Nanobody design against an SIS domain-containing protein

The target is an SIS domain-containing protein from Alteromonadaceae: MQDLIKQSFTESIQSKIVAADMLADAIENAAQTIVNCLLQDKKVICCGDGIAYGVAATFTSMLVQPAGATRPSLPAVLLQGNNTQLSVSAGYNQAEYIYAEQLKIVAQPGDVLLVLASDPNNAVLTRTMEAAVANDMIIIAITGDDGGEVAGLISTNDIEIKIPANKPVRIVEVQQLIAHCLCDAIVNTLFPGSQ

The starting nanobody, numbered sequentially along its chain, is: QVQLVESGGGLVQAGGSLRLSCAASGRTDSIFTMGWFRQAPGKERESVAAILLPGGITHYADSVKGRFTISRDNSKNTVYLQMNSLKPEDTAVYYCAASDRVTLRPSPDRDYWGQGTQVTVSS

Predicted starting complex, target first:
Amino acid sequence: MQDLIKQSFTESIQSKIVAADMLADAIENAAQTIVNCLLQDKKVICCGDGIAYGVAATFTSMLVQPAGATRPSLPAVLLQGNNTQLSVSAGYNQAEYIYAEQLKIVAQPGDVLLVLASDPNNAVLTRTMEAAVANDMIIIAITGDDGGEVAGLISTNDIEIKIPANKPVRIVEVQQLIAHCLCDAIVNTLFPGSQ
Amino acid sequence: QVQLVESGGGLVQAGGSLRLSCAASGRTDSIFTMGWFRQAPGKERESVAAILLPGGITHYADSVKGRFTISRDNSKNTVYLQMNSLKPEDTAVYYCAASDRVTLRPSPDRDYWGQGTQVTVSS
């Protein structure tokens, strides 16, 4: 029992150490991309698959409702299913488009799509990314392993942050740290001295 | 409930300088961006410069880059536009704008506007 627990901690720590060396520049570029997006009167649209959904929700909340409330809310939207969409999508066998359909309603050219993929082959995410391309959005994708199908949808103007981990739970642990780093960098850039 | 008062406009020779001021009053604690727009006769209103008040991040139209400087005095809730190397095509009514959103692109239908100040650049 304890050896398995200690192994999980070791894996998470090692993934974070390697990610810091590999991903710092990409994380900085992602933060700057979001800053530029916000300064152009655009917004961030966030989504995540399965256990990564919680990271997307946390990141969205950190931008919209800052702790301590000394800065204004920043425009961020979490993609999530609602009861009406789930009922209609199930009836037409189109559940993989639930996020993509929401995106089409709220997206504007120049908005950023933040994609948190614990499974980078998840069809809900890839359909959402296809819709983002069709709406002239910038994509920031935080993935793992080899980047999967998500990596194949990244263009030269997009950002891929590929975490050096292959277990979804290890990927999400690093994704949460990156989400905190992104929020800190964005807020420090827009509101220096407010933290 | 924000009021904006522009000042500093006038007549100047080409190559000269002017400094515009915009004083904000009312509920200024909710204002995060201020900027300048201009409208020449027969033309649409165009963005000139904007500043994000907390961080001081600025944006300039390409036509004024290197010649105009936007700055702020937060103690007086005032934003300035220093206009150097003025050209006849800079002749316009200059409007101050303020936004309660974090943006460098204030918009006419969502934000606060002053009444404008005339700038005339003679050749």

All structures and binding effects here are computed, not measured at the bench.

1. What happens when the starting binder takes P54S in CDR2, where proline rests against the target's Phe191, and P106L in CDR3, where proline has no stable contact? The result is a much better predicted binder and becomes the template, the design that subsequent mutations build on. Ser54 keeps Phe191 and hydrogen-bonds to the target's Leu190 backbone, while the binder's Thr103 gains a bond to the target's Asp41 backbone. These bonds may help, but Leu106, though still without contacts, could also contribute.

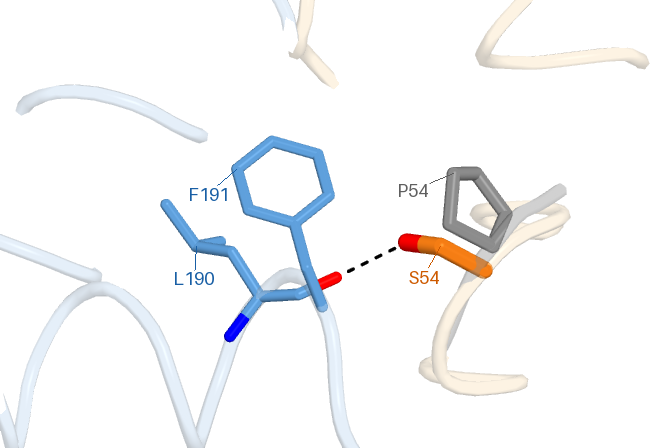
P54S beside the target's Leu190 and Phe191, with the old side chain gray, the new one orange and target residues blue. Only one of the repeated predictions is pictured each time, with dashes for its possible hydrogen bonds; only those that persist from model to model count as bonds in the text.

2. How does the template respond to S54R and I57T, which replace that serine and a CDR2 isoleucine lying against the target's Leu39? It becomes a much poorer predicted binder, with no reliable placement on the target. Arginine may be too long for its site, and threonine offers Leu39 less hydrophobic surface.

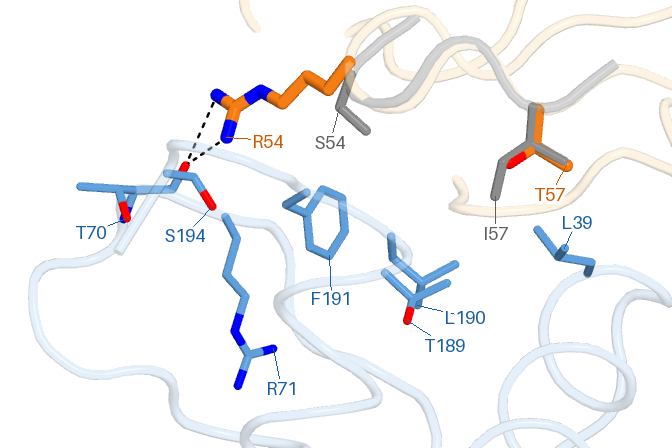
S54R and I57T amid target residues including Leu39, Leu190 and Phe191.

3. In CDR3, Thr103 bonds to the backbone of the target's Leu39 and Asp41, and Arg110 forms a salt bridge with Asp41. What do T103D and R110F do? They give a much poorer predicted binder whose position is uncertain. Adding a negative charge and removing a positive one probably both work against the acidic Asp41.

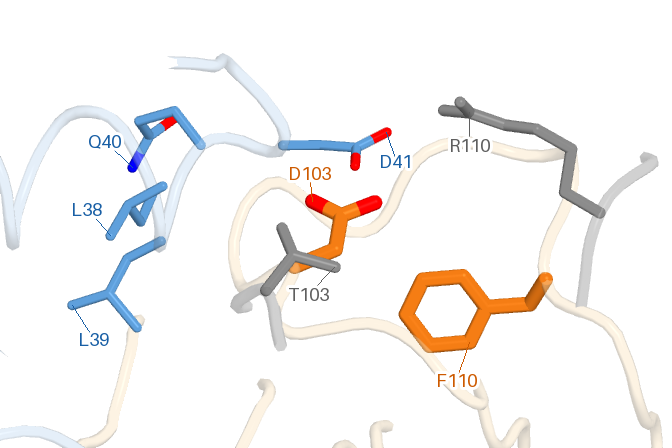
T103D and R110F with target residues Leu38 through Asp41.

4. What follows from D29F, at a CDR1 position without stable contacts, plus S54N, at the serine bonded to the target's Leu190? This variant is a much poorer predicted binder. Asn54 still meets Phe191 but lacks the hydrogen bond, and the binder's Leu52 loses Leu190. The larger side chain may displace CDR2, although Phe29, which makes no contact, could share responsibility.

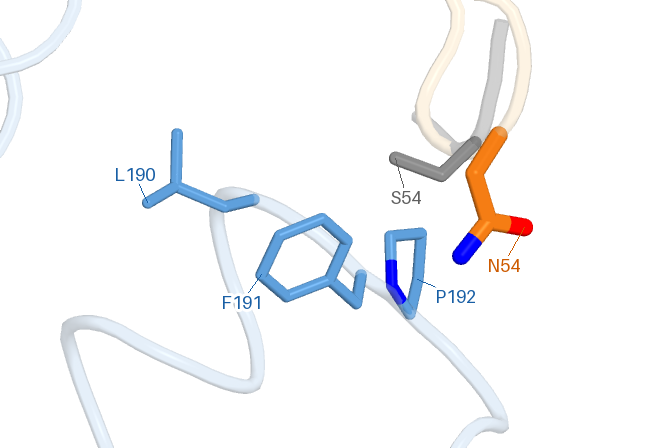
S54N near the target's Leu190, Phe191 and Pro192.

5. The binder's Ile57 touches the target's Leu39, and Val102 in CDR3 nestles among the target's Pro72, Leu74, Leu190 and Phe191. What is the effect of I57S and V102M? A much poorer predicted binder emerges, and it cannot be placed with confidence. Serine gives up nonpolar surface, while methionine may be too long for valine's hydrophobic hollow.

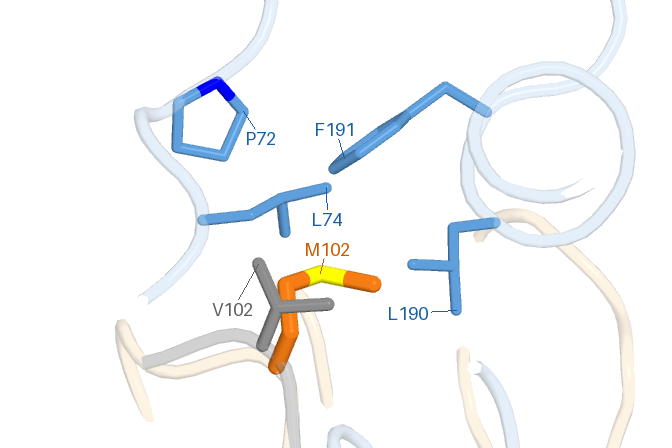
V102M among the target's Pro72, Leu74, Leu190 and Phe191.

6. What about G55S, at a CDR2 glycine grazing the target's Leu190 and Pro192, with R101P, at a CDR3 arginine salt-bridged to the target's Asp41? Together they make a much poorer predicted binder. Ser55 settles against Pro192, but Pro101 holds no contact and neighboring Val102 loses the target's Leu74 and Leu190. Proline likely both removes a useful charge and distorts the loop.

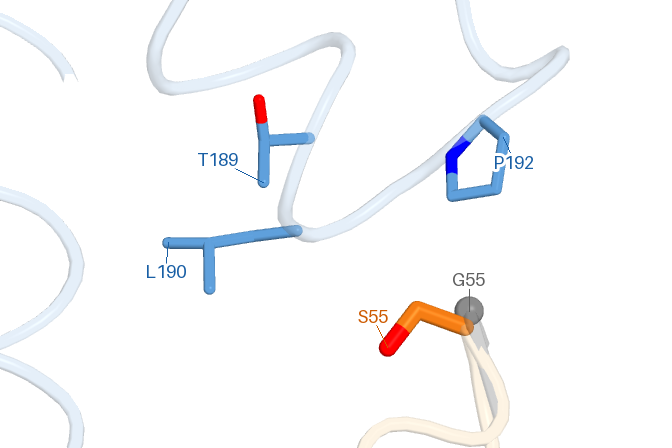
G55S near the target's Thr189, Leu190 and Pro192.

7. Neither Asp29 nor Thr33 in CDR1 has a lasting contact with the target, so how do D29S and T33A fare? The pair yields a better predicted binder, and both mutations join the template. The new residues make no stable contacts either, but the binder's Arg105 gains a backbone-to-backbone hydrogen bond with the target's Leu39. Any influence is presumably indirect, and the contacts do not reveal its route.

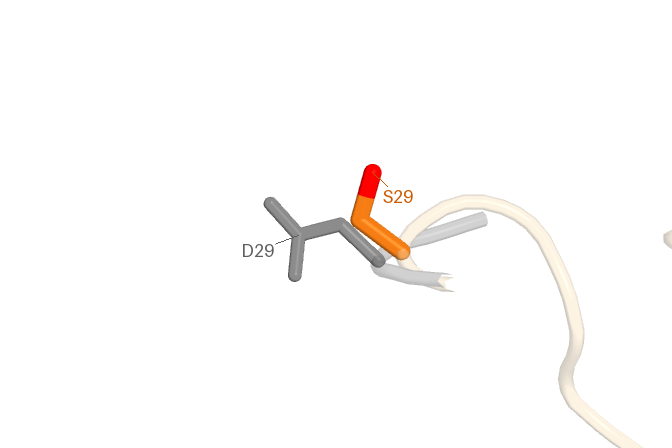
D29S, with no target residue near enough to draw.

8. What comes of V102Y and T103I, replacing the valine in the target's hydrophobic hollow and the threonine bonded to its Leu39 and Asp41 backbone? The design is a much poorer predicted binder, lacking a dependable bound arrangement. Tyrosine probably overfills the hollow, and isoleucine has no hydroxyl for hydrogen bonding.

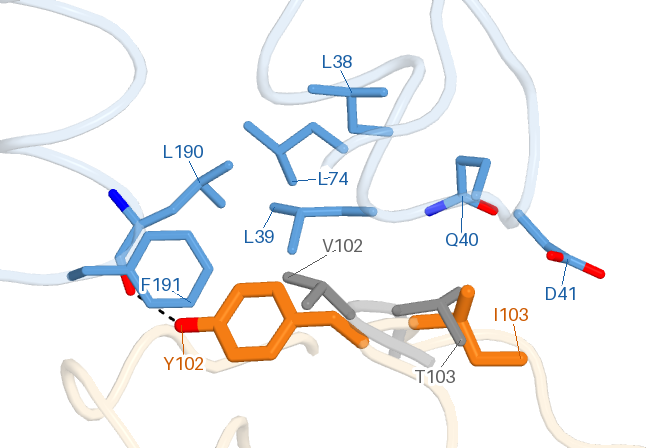
V102Y and T103I with target residues including Leu39, Asp41, Leu74 and Phe191.

9. Ser54 bonds to the target's Leu190, while Leu104 in CDR3 leans on the target's Leu39 and pairs with its backbone. Where do S54K and L104M lead? They lead to a much poorer predicted binder with an unresolved position. Lysine, like arginine, may be too large at 54. Methionine could in principle keep the backbone bond, but its effect cannot be separated.

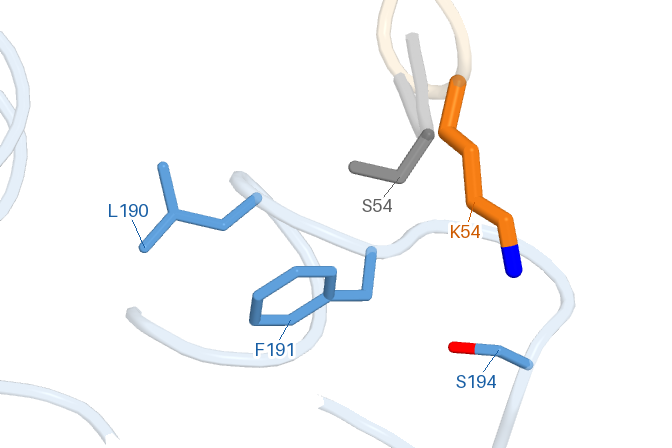
S54K near the target's Leu190, Phe191 and Ser194.

10. How do V102L and L104W perform, enlarging the binder residues that meet the target's hydrophobic hollow and its Leu39? This too is a much poorer predicted binder, and no trustworthy complex forms in the model. Both side chains remain hydrophobic, so size or shape is the likelier problem.

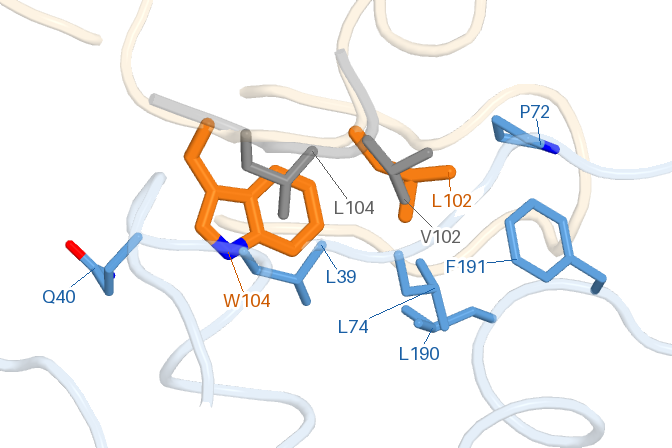
V102L and L104W with target residues including Leu39, Pro72, Leu74 and Leu190.

11. Arg105 in CDR3 pairs with the target's Leu39 backbone, touches Gln40 and lies near the like-charged Lys42. What results from R105S together with S54D, at the serine bonded to Leu190? The variant is a poorer predicted binder. Ser105 keeps the Leu39 and Gln40 contacts without the charge repulsion, while Asp54 keeps Phe191 but loses the hydrogen bond. A carboxylate beside a backbone carbonyl and an aromatic ring plausibly costs more than any relief at 105.

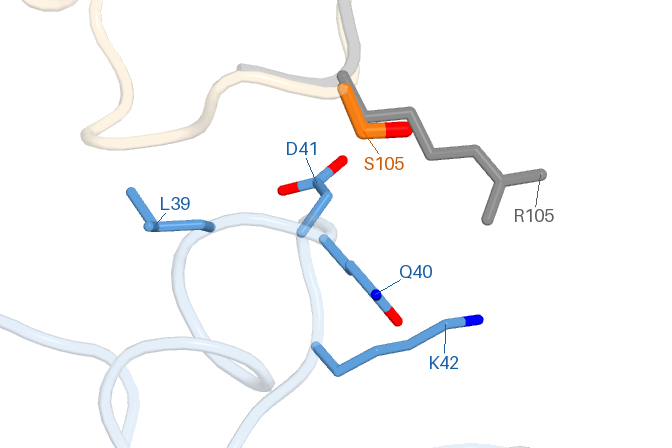
R105S beside target residues Leu39 through Lys42.

12. What if T103S trims the threonine bonded to the target's Leu39 and Asp41, and R110M replaces an arginine salt-bridged to Asp41? The outcome is a much poorer predicted binder. Ser103 still touches Asp41 but bonds only to Leu39, and Met110 has no stable contact. The binder's Arg105 now reaches Asp41, while Ile57 loses the target's Thr189 and Val102 its Pro72. Weaker polar anchoring at Asp41 may let the interface shift.

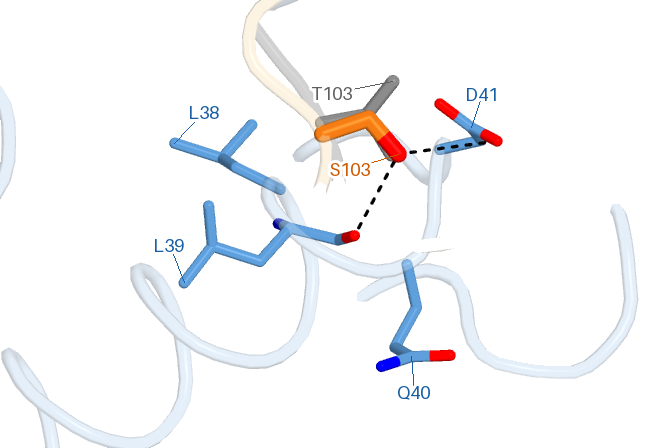
T103S beside target residues Leu38 through Asp41.

13. In CDR2, Leu52 rests on the target's Leu190 and Ser54 bonds to that residue's backbone. How does the design do with L52Q and S54R? It is a much poorer predicted binder, without a credible placement. Arg54 appears in another such result in step 2, and polar glutamine probably suits Leu190 less well than leucine does.

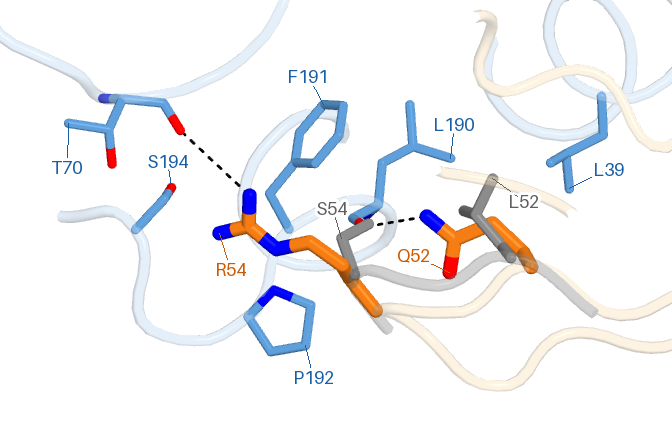
S54R and L52Q with target residues including Leu39, Leu190 and Phe191.

14. What does G55S, at the glycine skimming the target's Leu190 and Pro192, do alongside R110K, at the arginine paired with its Asp41? The combination is a better predicted binder and becomes the template. Ser55 lies against Pro192 and Lys110 preserves the salt bridge, though the binder's Ile57 loses Thr189. Added contact with the charge intact may explain the gain. Since serine is accommodated here, R101P is the likelier cause of the decline in step 6.

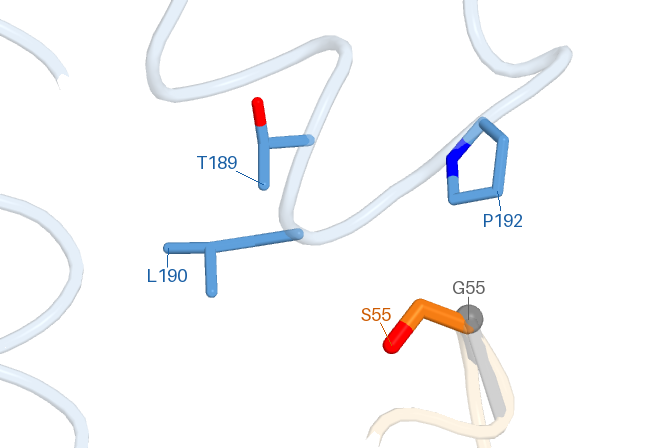
G55S with the target's Thr189, Leu190 and Pro192.

15. What happens when S54Y and V102F put aromatic rings in place of the serine bonded to the target's Leu190 and the valine in its hydrophobic hollow? A much poorer predicted binder results, with its position in doubt. Crowding is the likely reason, consistent with the other large replacements at both sites.

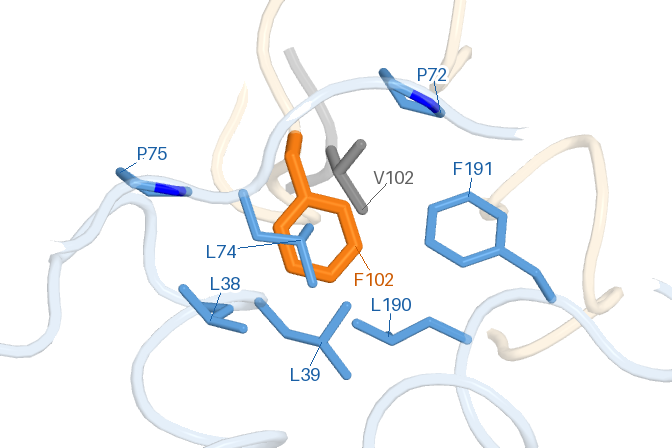
V102F laid onto the earlier design's pose, with target residues including Pro72, Leu74, Leu190 and Phe191.

16. How do the reversions S54P and K110R compare, given that Ser54 bonds to the target's Leu190 and Lys110 pairs with its Asp41? The variant is about as good a predicted binder, and the template stays. Pro54 touches Phe191 without the hydrogen bond, Arg110 keeps the salt bridge, and the binder's Leu52 gains the target's Leu39. Unless the mutations offset each other, compactness at 54 seems to matter more than the bond, and either positive residue serves at 110.

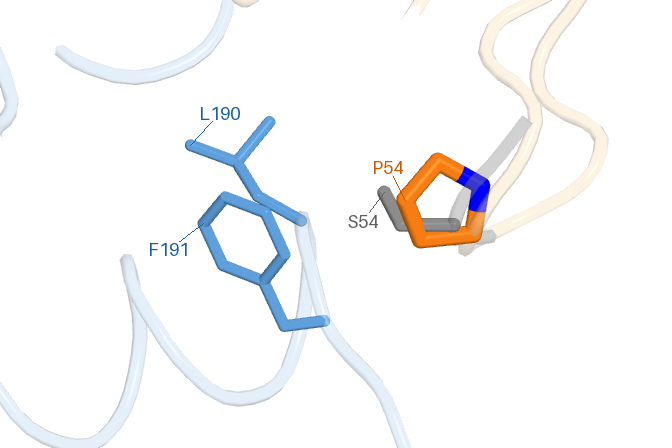
S54P beside the target's Leu190 and Phe191.

17. Leu52 contacts the target's Leu190, and Arg105 meets its Gln40 and the Leu39 backbone. What do L52P and R105K bring? They produce a much poorer predicted binder. Pro52 only brushes Leu39, and Lys105 keeps Gln40 but loses the backbone bond. The binder's Val102 also loses Leu74 and Leu190, and Thr103 its bond to Asp41. Proline may disturb the seating of both loops, though lysine's share is unknown.

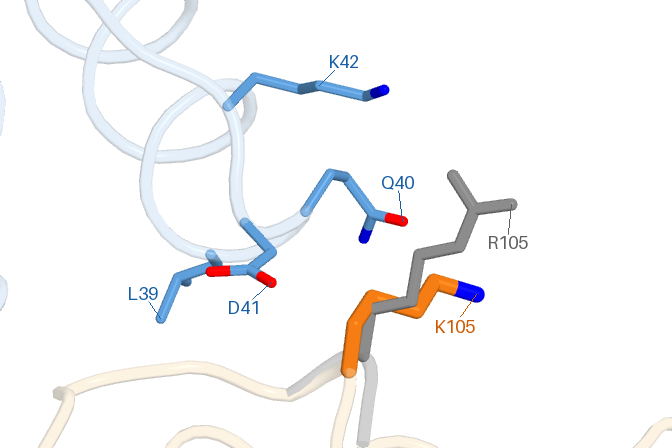
R105K beside target residues Leu39 through Lys42.

The best design is the template from step 14, a much better predicted binder than the start, with a confidently modelled interface. It carries D29S, T33A, P54S, G55S, P106L and R110K: QVQLVESGGGLVQAGGSLRLSCAASGRTSSIFAMGWFRQAPGKERESVAAILLSSGITHYADSVKGRFTISRDNSKNTVYLQMNSLKPEDTAVYYCAASDRVTLRLSPDKDYWGQGTQVTVSS

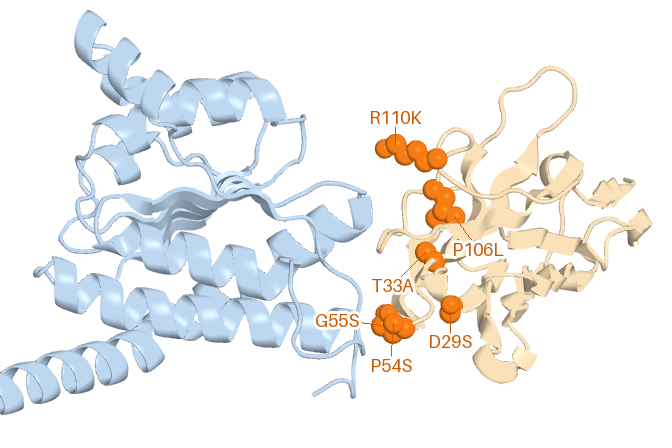
The final complex, with the target pale blue, the binder pale orange and side chains that differ from the start as orange spheres.

The predictions favor a binder that fits the target's hydrophobic surface closely and satisfies the polar groups beside it. Val102 fills the hollow formed by the target's Pro72, Leu74, Leu190 and Phe191. Around it, the binder's Phe32 covers Pro72, Leu52 covers Leu190, and Ile57 and Leu104 cover Leu39. Position 54 suits a compact serine or proline against the target's Phe191, and Ser55 adds contact with Pro192.

On the polar side, the favored CDR3 bonds to the target's Leu39 backbone through Thr103, Leu104 and Arg105. It meets the target's Asp41 with Thr103 and with positive charges from Arg101 and a lysine or arginine at 110.

Because every step changes a pair of residues, individual effects remain inferences. The predictions nonetheless argue against anything larger than valine at 102, bulky or charged residues at 54, polar replacements at 52 and 57, proline at 52 or 101, and any loss of positive charge or hydrogen bonding around the target's Asp41.